Engineer: The target is the RNA-directed DNA polymerase (reverse transcriptase) of an unclassified Desulfotomaculum, possibly just one domain.

Target sequence: MEVVSDLLSRMKLRLSLEKTIISSFQEGFNFLGFHFGKRHVGVGKKSLKSVYAKVRQLTQRNQGNIPIERVIAELNPKIEGWANYHRYVNNISLFRSLDRWVRNRVRAYIRRQWRDRGRWKIYSSEELDRMGLARMEWKIPS

Starting minibinder: MDKEKKKALAEEYDKVIRLSGFLSRKYIELVSDDDSSDSPELKAIKALLSIVDRYAREIEKEFEKLD

Backbone model:
């Protein structure tokens, strides 16, 4: 716990700095001769926006009475299909970030359904795997 | 006593997961508007995500010891 507490404190400090860093990036951050805002990805921007919007739609807080199992069943075809379509791009970092974001949306959805007073549960990525949630990164060729 | 530790770990996990989600969204936005995985901004966000993932994993391990 000591190491965890110390790391968390450093992360909270980095979160404050992150807001400053993000502002710099978005103000046309010219760092070491690079410009941000130029598009260059094997995955098209519209396709990325589409899968992003679909995941947001399926994990909206207003769907709180839909069981998580059904949400996962609806998510999987969309994220698996998207990942299969773009797997040849071979951008593991993007796919991992998408998986991370999707899993965090699912975690938030489960928490919003939670009315358990006194209940404390963590949904690790492995637990979400056991619940059947797909990972887009698994479509990337080894 | 284990109940209080579980609560503290779960609350910290929620904060870490929210940060991870925010950073992941920023990464996705930058990749869709940017040219290469070698950009300094993308490298910085990947490094932050690595730190956050490691911390989340440590919380999971501590929580499992109580479970």
């Amino acid at each position: 716990m000591e190491v965890v507490s110390d790391l968390l404190s450093r992360m909270k400090l980095r979160l404050s700095l992150e807001k400053t860093i993000i502002s710099s990036f978005q103000e046309g951050f010219n760092f070491l001769g690079f410009h941000f805002g130029k598009r260059h990805v094997g995955v098209g921007k519209k396709s990325l926006k589409s899968v992003y919007a679909k995941v947001r739609q399926l994990t909206q807080r207003n769907q709180g009475n839909i069981p998580i199992e059904r949400v996962i069943a609806e998510l999987n075809p969309k994220i698996e299909g998207w990942a299969n379509y773009h797997r040849y791009v071979n951008n593991i970092s993007l796919f991992r970030s998408l998986d991370r974001w999707v899993r965090n949306r699912v975690r938030a959805y489960i928490r919003r359904q939670w009315r358990d007073r006194g209940r404390w549960k963590i949904y690790s990525s492995e637990e979400l795997d056991r619940m059947g949630l797909a990972r887009m990164e698994w479509k990337i060729p080894s | 006593m284990d109940k209080e530790k579980k609560k503290a770990l779960a609350e910290e996990y929620d904060k870490v997961i929210r940060l991870s989600g925010f950073l992941s969204r920023k990464y996705i936005e930058l990749v869709s508007d940017d040219d290469s995985s070698d950009s300094p901004e993308l490298k910085a966000i990947k490094a932050l995500l690595s730190i956050v993932d490691r911390y989340a994993r440590e919380i999971e391990k501590e929580f499992e010891k109580l479970d």

Analyst: All structures and binding effects here are computed rather than measured, and may be mistaken.

Engineer: The first design changes serine 24 to alanine, tyrosine 27 to isoleucine and glutamate 60 to glutamine. On the target, these touch Arg100 and Trp101, Ser93 and Ser97, and Ser124, respectively.

Analyst: The predicted effect is negative. No reliable binding arrangement emerges, so I can't separate the three edits.

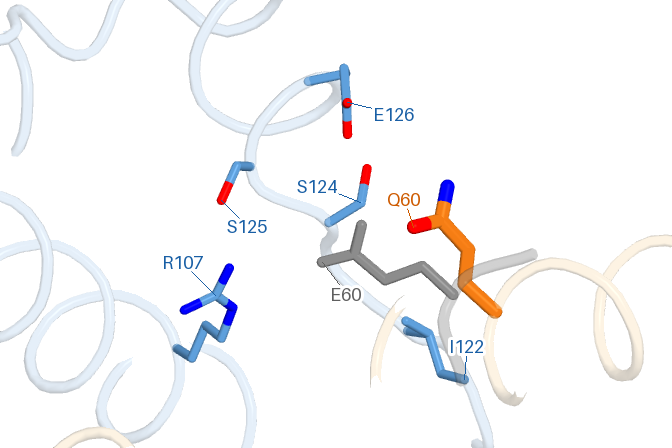
Glutamate 60 to glutamine near target Ser124 and Glu126, with the old side chain gray, the new one orange and target residues blue. The close-ups each come from a single predicted structure, whose polar contacts are dashed; the text goes by what most predictions agree on, which may be fewer bonds.

Engineer: What about lysine 7 to methionine, arginine 25 to leucine, alanine 44 to leucine and glutamate 60 to asparagine? Lys7 touches target Trp120, Arg25 target Tyr52, and Ala44 nothing consistently. Glu60 lies near the target's like-charged Glu126.

Analyst: The modelled interaction gets much weaker, and the binder's placement is uncertain. Any relief of repulsion at position 60 evidently isn't enough.

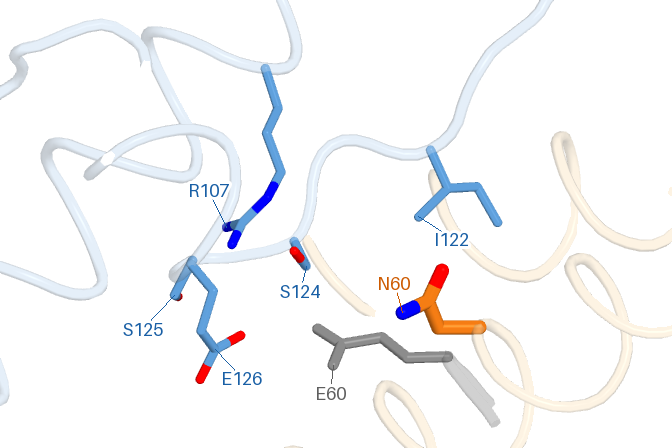
Glutamate 60 to asparagine near target Ser124 and Glu126.

Engineer: And serine 24 to glutamine alone? That serine, in the first helix, rests against target Arg100 and Trp101.

Analyst: It is predicted to bind worse. Glutamine keeps only Trp101, and the binder shifts, gaining salt bridges elsewhere but losing hydrogen bonds to target Asn104 and Tyr123. The longer side chain may crowd this spot.

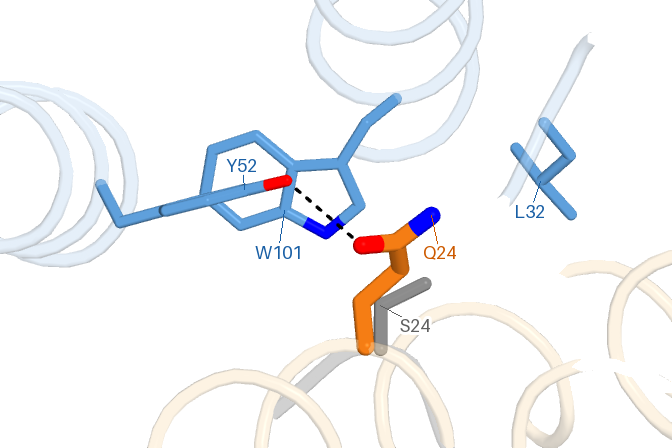
Serine 24 to glutamine beside target Tyr52 and Trp101.

Engineer: Next come tyrosine 13 to leucine, serine 32 to alanine and arginine 57 to leucine. Tyr13 hydrogen-bonds to target Arg107 and the Tyr123 backbone, Ser32 grazes target Lys45 and Leu48, and Arg57 pairs with target Glu126.

Analyst: The predicted effect is strongly negative, with no dependable pose. Leucine side chains can't form those polar contacts, which may contribute.

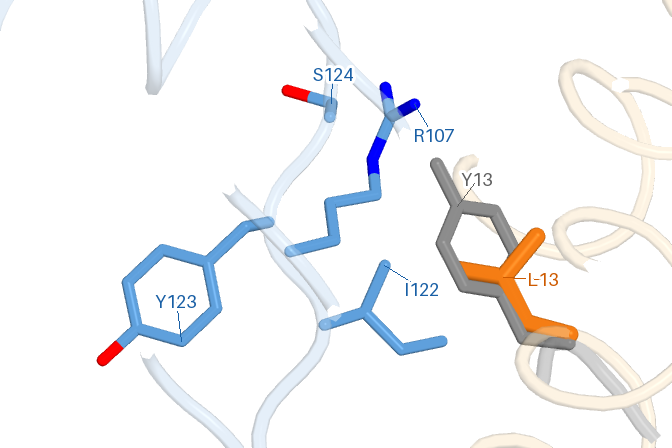
Tyrosine 13 to leucine among target Arg107, Ile122 and Tyr123.

Engineer: How about leucine 9 to isoleucine, leucine 19 to methionine and lysine 26 to serine? They contact target Met1, Leu15 and Ile22, respectively.

Analyst: The modelled interaction gets weaker. Ile9 only brushes target Ile122, the other two lack lasting contacts, and binder Tyr55 leaves target Leu7 and Met11. Lost hydrophobic packing is a plausible cause.

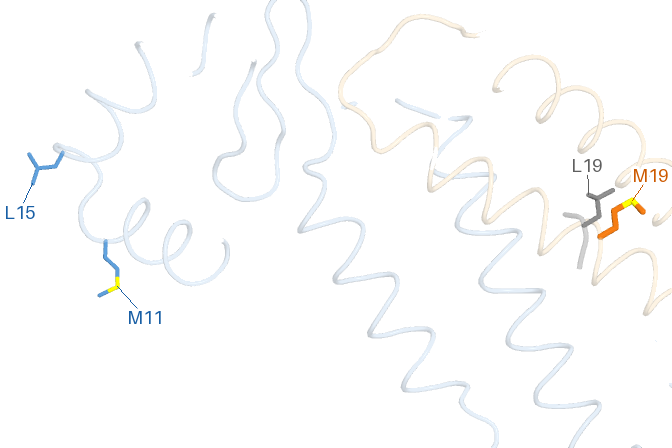
Leucine 19 to methionine near target Met11 and Leu15.

Engineer: Suppose the only edit is isoleucine 28 to leucine, where the first helix meets target Leu48, Ser97 and Leu98.

Analyst: That is predicted to bind far worse, without a credible placement. The two residues are equal in size but branch differently, so this patch probably selects for shape as well as hydrophobicity.

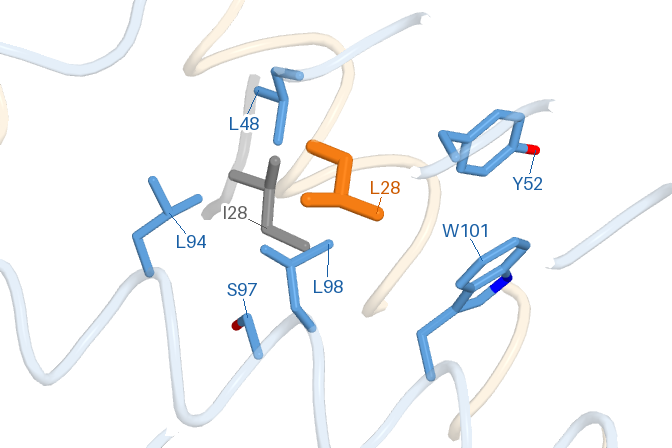
Isoleucine 28 to leucine among target Leu48, Leu94, Ser97 and Leu98.

Engineer: Now take leucine 9 to tryptophan, leucine 23 to asparagine and arginine 57 to asparagine. Leu9 touches target Met1, Leu23 has no regular target partner, and Arg57 bridges to target Glu126.

Analyst: The modelled interaction gets far weaker, and no convincing complex forms. Added bulk, a lost salt bridge or asparagine's poor fit in helices could each matter.

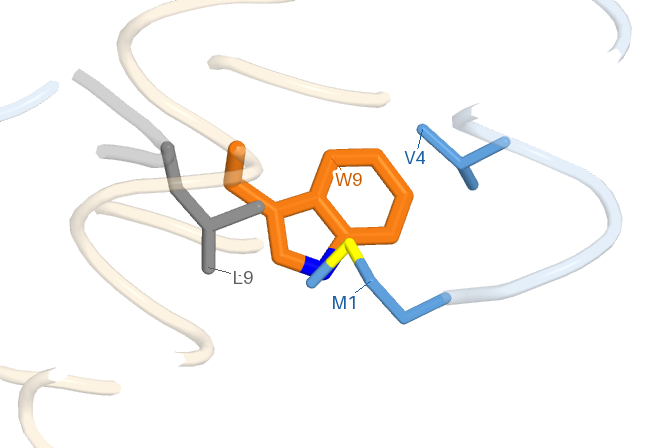
Leucine 9 to tryptophan near target Met1 and Val4.

Engineer: What does serine 32 to lysine do? The serine sits late in the first helix, just reaching target Lys45 and Leu48.

Analyst: Its predicted effect is negative. Lys32 finds no stable partner, and the binder moves, separating its Asp33 from target Lys45 and its Val31 from target Leu94. Repulsion from Lys45 might be responsible.

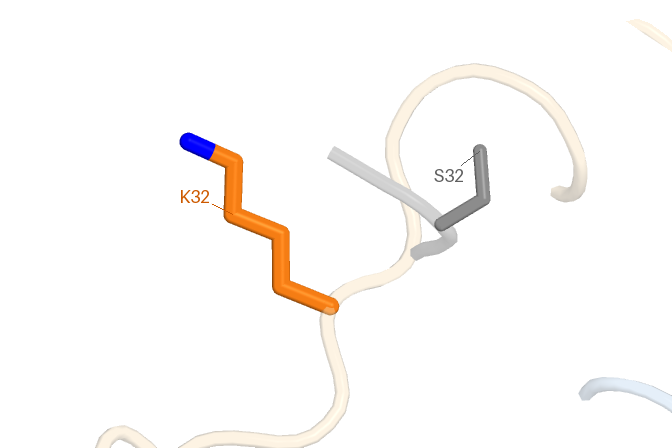
Serine 32 to lysine, with no target residue close enough to draw.

Engineer: And lysine 26 to isoleucine, at the first-helix position that touches target Ile22?

Analyst: Predicted binding is about unchanged, so the parent sequence stays the starting one. Ile26 nestles against target Phe25 and Phe36, but binder Tyr13 loses its bond to target Tyr123 and Arg57 its salt bridge. Gains and losses may cancel.

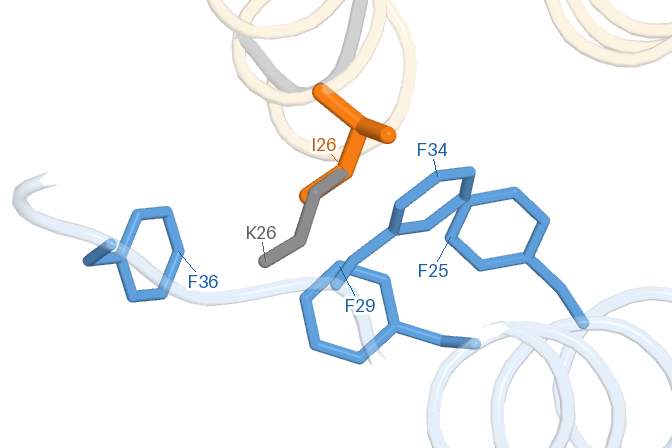
Lysine 26 to isoleucine beside target Phe25 and Phe36.

Engineer: Consider lysine 6 to glutamate, tyrosine 13 to leucine, arginine 57 to lysine and phenylalanine 63 to tyrosine. Lys6 skims target Trp120, Tyr13 and Arg57 have the polar contacts described earlier, and Phe63 lies against target Trp120, Lys121 and Ile122.

Analyst: This design is predicted to bind much worse, and its position is unresolved. Both designs with Leu13 fare badly, but both also alter Arg57, so neither edit is isolated.

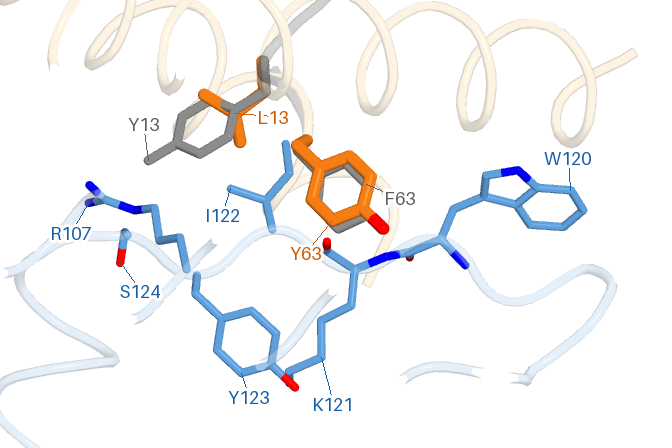
Phenylalanine 63 to tyrosine and tyrosine 13 to leucine around target Arg107, Trp120 and Ile122.

Engineer: What of aspartate 14 to tyrosine, leucine 23 to lysine, aspartate 33 to histidine and leucine 49 to tryptophan? The aspartates pair with target Arg111 and Lys45, Leu23 has no persistent target contact, and Leu49 touches target Arg100.

Analyst: The predicted effect is sharply negative, leaving no trustworthy pose. Two acids go and bulky rings arrive together, so the cause is unclear.

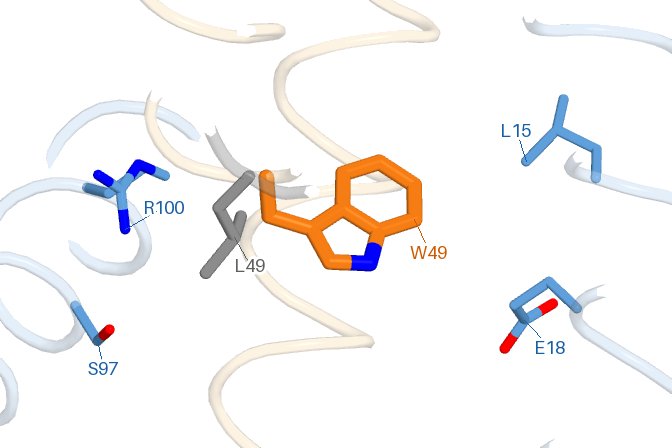
Leucine 49 to tryptophan near target Ser97 and Arg100.

Engineer: Then there is isoleucine 17 to aspartate. This first-helix residue leans on target Asn104 and Arg107, with a backbone hydrogen bond to Asn104.

Analyst: The modelled interaction gets stronger, and this becomes the parent sequence. Asp17 keeps those contacts, adding a side-chain hydrogen bond to Asn104 and a salt bridge to Arg107. An acid likely suits this polar, positive surface better than a hydrocarbon.

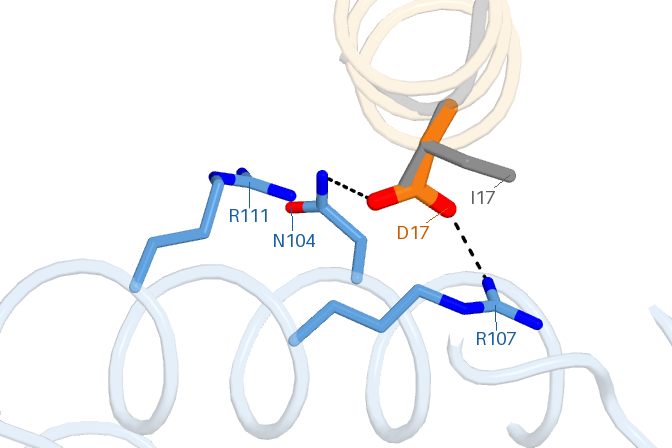
Isoleucine 17 to aspartate beside target Asn104, Arg107 and Arg111.

Engineer: From there, what about aspartate 17 to glutamate, glutamate 29 to glutamine and alanine 44 to arginine? Asp17 has those new bonds, Glu29 brushes target Tyr52, and Ala44 has no fixed partner.

Analyst: It is predicted to bind worse, so Asp17 stays. Glu17 retains the salt bridge but loses the side-chain bond to target Asn104, while Gln29 and Arg44 make no sustained contact. The shorter acid may fit better, though the other edits cloud that.

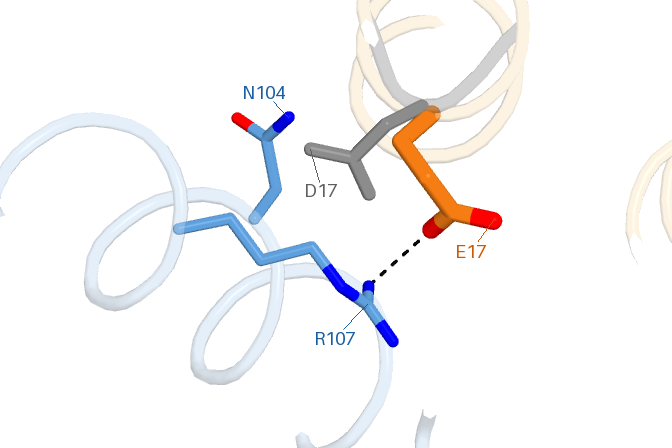
Aspartate 17 to glutamate beside target Asn104 and Arg107.

Engineer: And glutamate 11 to arginine, where the first helix now touches target Trp120?

Analyst: The predicted effect is neutral, and the edit isn't kept. Arg11 also rests on Trp120, suggesting that charge matters little there.

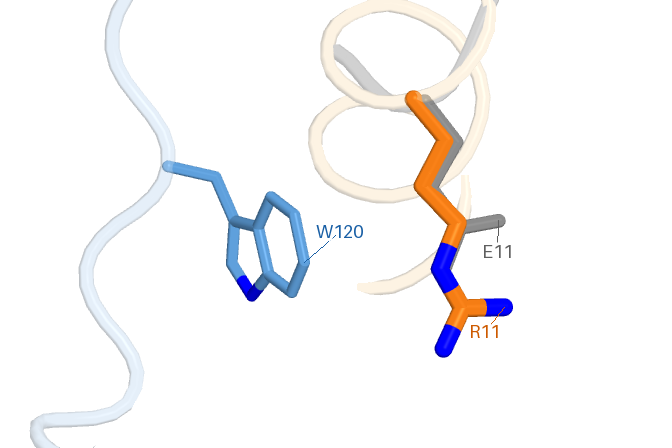
Glutamate 11 to arginine beside target Trp120.

Engineer: Take tyrosine 13 to histidine, glycine 21 to lysine and glutamate 29 to aspartate. Tyr13 hydrogen-bonds to target Arg107 and touches Ile122. Gly21 only grazes target Trp101 and Asn104, and Glu29 target Tyr52.

Analyst: The predicted effect is positive, and all three enter the parent sequence. His13 hydrogen-bonds to target Arg111 while keeping Ile122, and Asp29 bonds to Tyr52. Lys21 contacts Trp101 and Asn104, despite lying near the positive target Arg105. Any of these could help, as could replacing a flexible glycine within a helix.

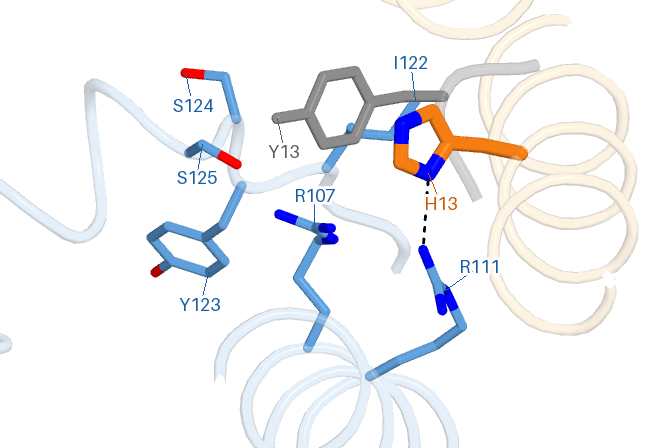
Tyrosine 13 to histidine among target Arg107, Arg111 and Ile122.

Engineer: What about lysine 3 to glutamate, aspartate 14 to alanine, lysine 21 to serine and tyrosine 27 to phenylalanine? Lys3 skims target Gly118, Asp14 pairs with target Arg111, Lys21 sits as you describe, and Tyr27 touches target Ser93 and Ser97.

Analyst: This design is predicted to bind better, and all four are kept. Glu3 brushes target Trp120, Ala14 still touches Arg111, and Phe27 retains Ser93. Ser21 hydrogen-bonds to Asn104 without a positive charge near Arg105, which may help, although no edit is isolated. Binder Asp17 loses its side-chain bond to Asn104, so that bond appears dispensable.

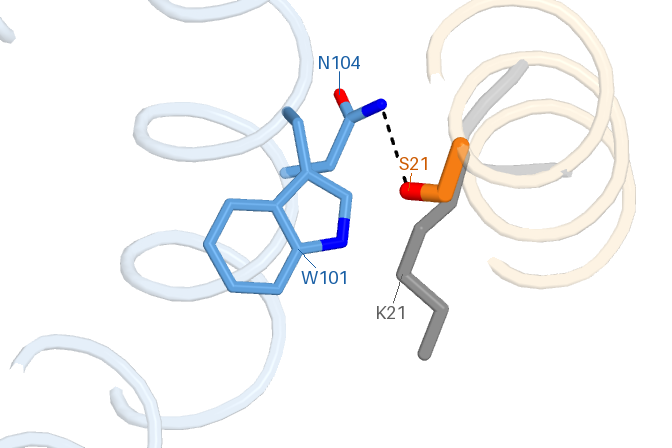
Lysine 21 to serine beside target Trp101 and Asn104.

Engineer: Which design is best overall?

Analyst: That last one, which is predicted to bind far better than the start, with a confidently modelled interface.

Final minibinder: MDEEKKKALAEEHAKVDRLSSFLSRKFIDLVSDDDSSDSPELKAIKALLSIVDRYAREIEKEFEKLD

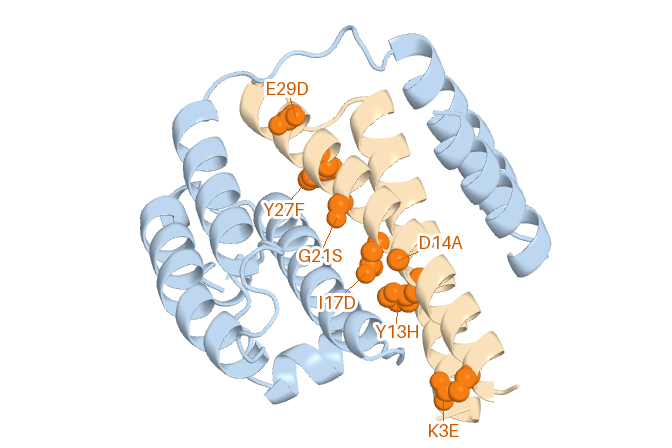
The final complex, with the target pale blue, the binder pale orange and side chains that differ from the start as orange spheres.

Engineer: So what does this target want from a binder?

Analyst: The predictions favor a short acid at binder position 17, which in the final design pairs with target Arg107 and Arg111. Nearby, binder Ser20 and Ser21 hydrogen-bond to target Asn104, and a polar ring, His13, lies against target Arg107 and Ile122. They also favor a small residue at 24 and isoleucine at 28, against target Leu48, Leu94 and Leu98.

The second helix adds hydrophobic contacts, with Val52 and Tyr55 on target Met11 and Phe63 on target Trp120 and Ile122, plus a salt bridge from Asp53 to target Arg100. None of these is tested alone.

The clearest things to avoid are leucine at 28, glutamine at 24 and lysine at 32. Leucine at 13 and replacements for Arg57 are also suspect, but only appear in combination.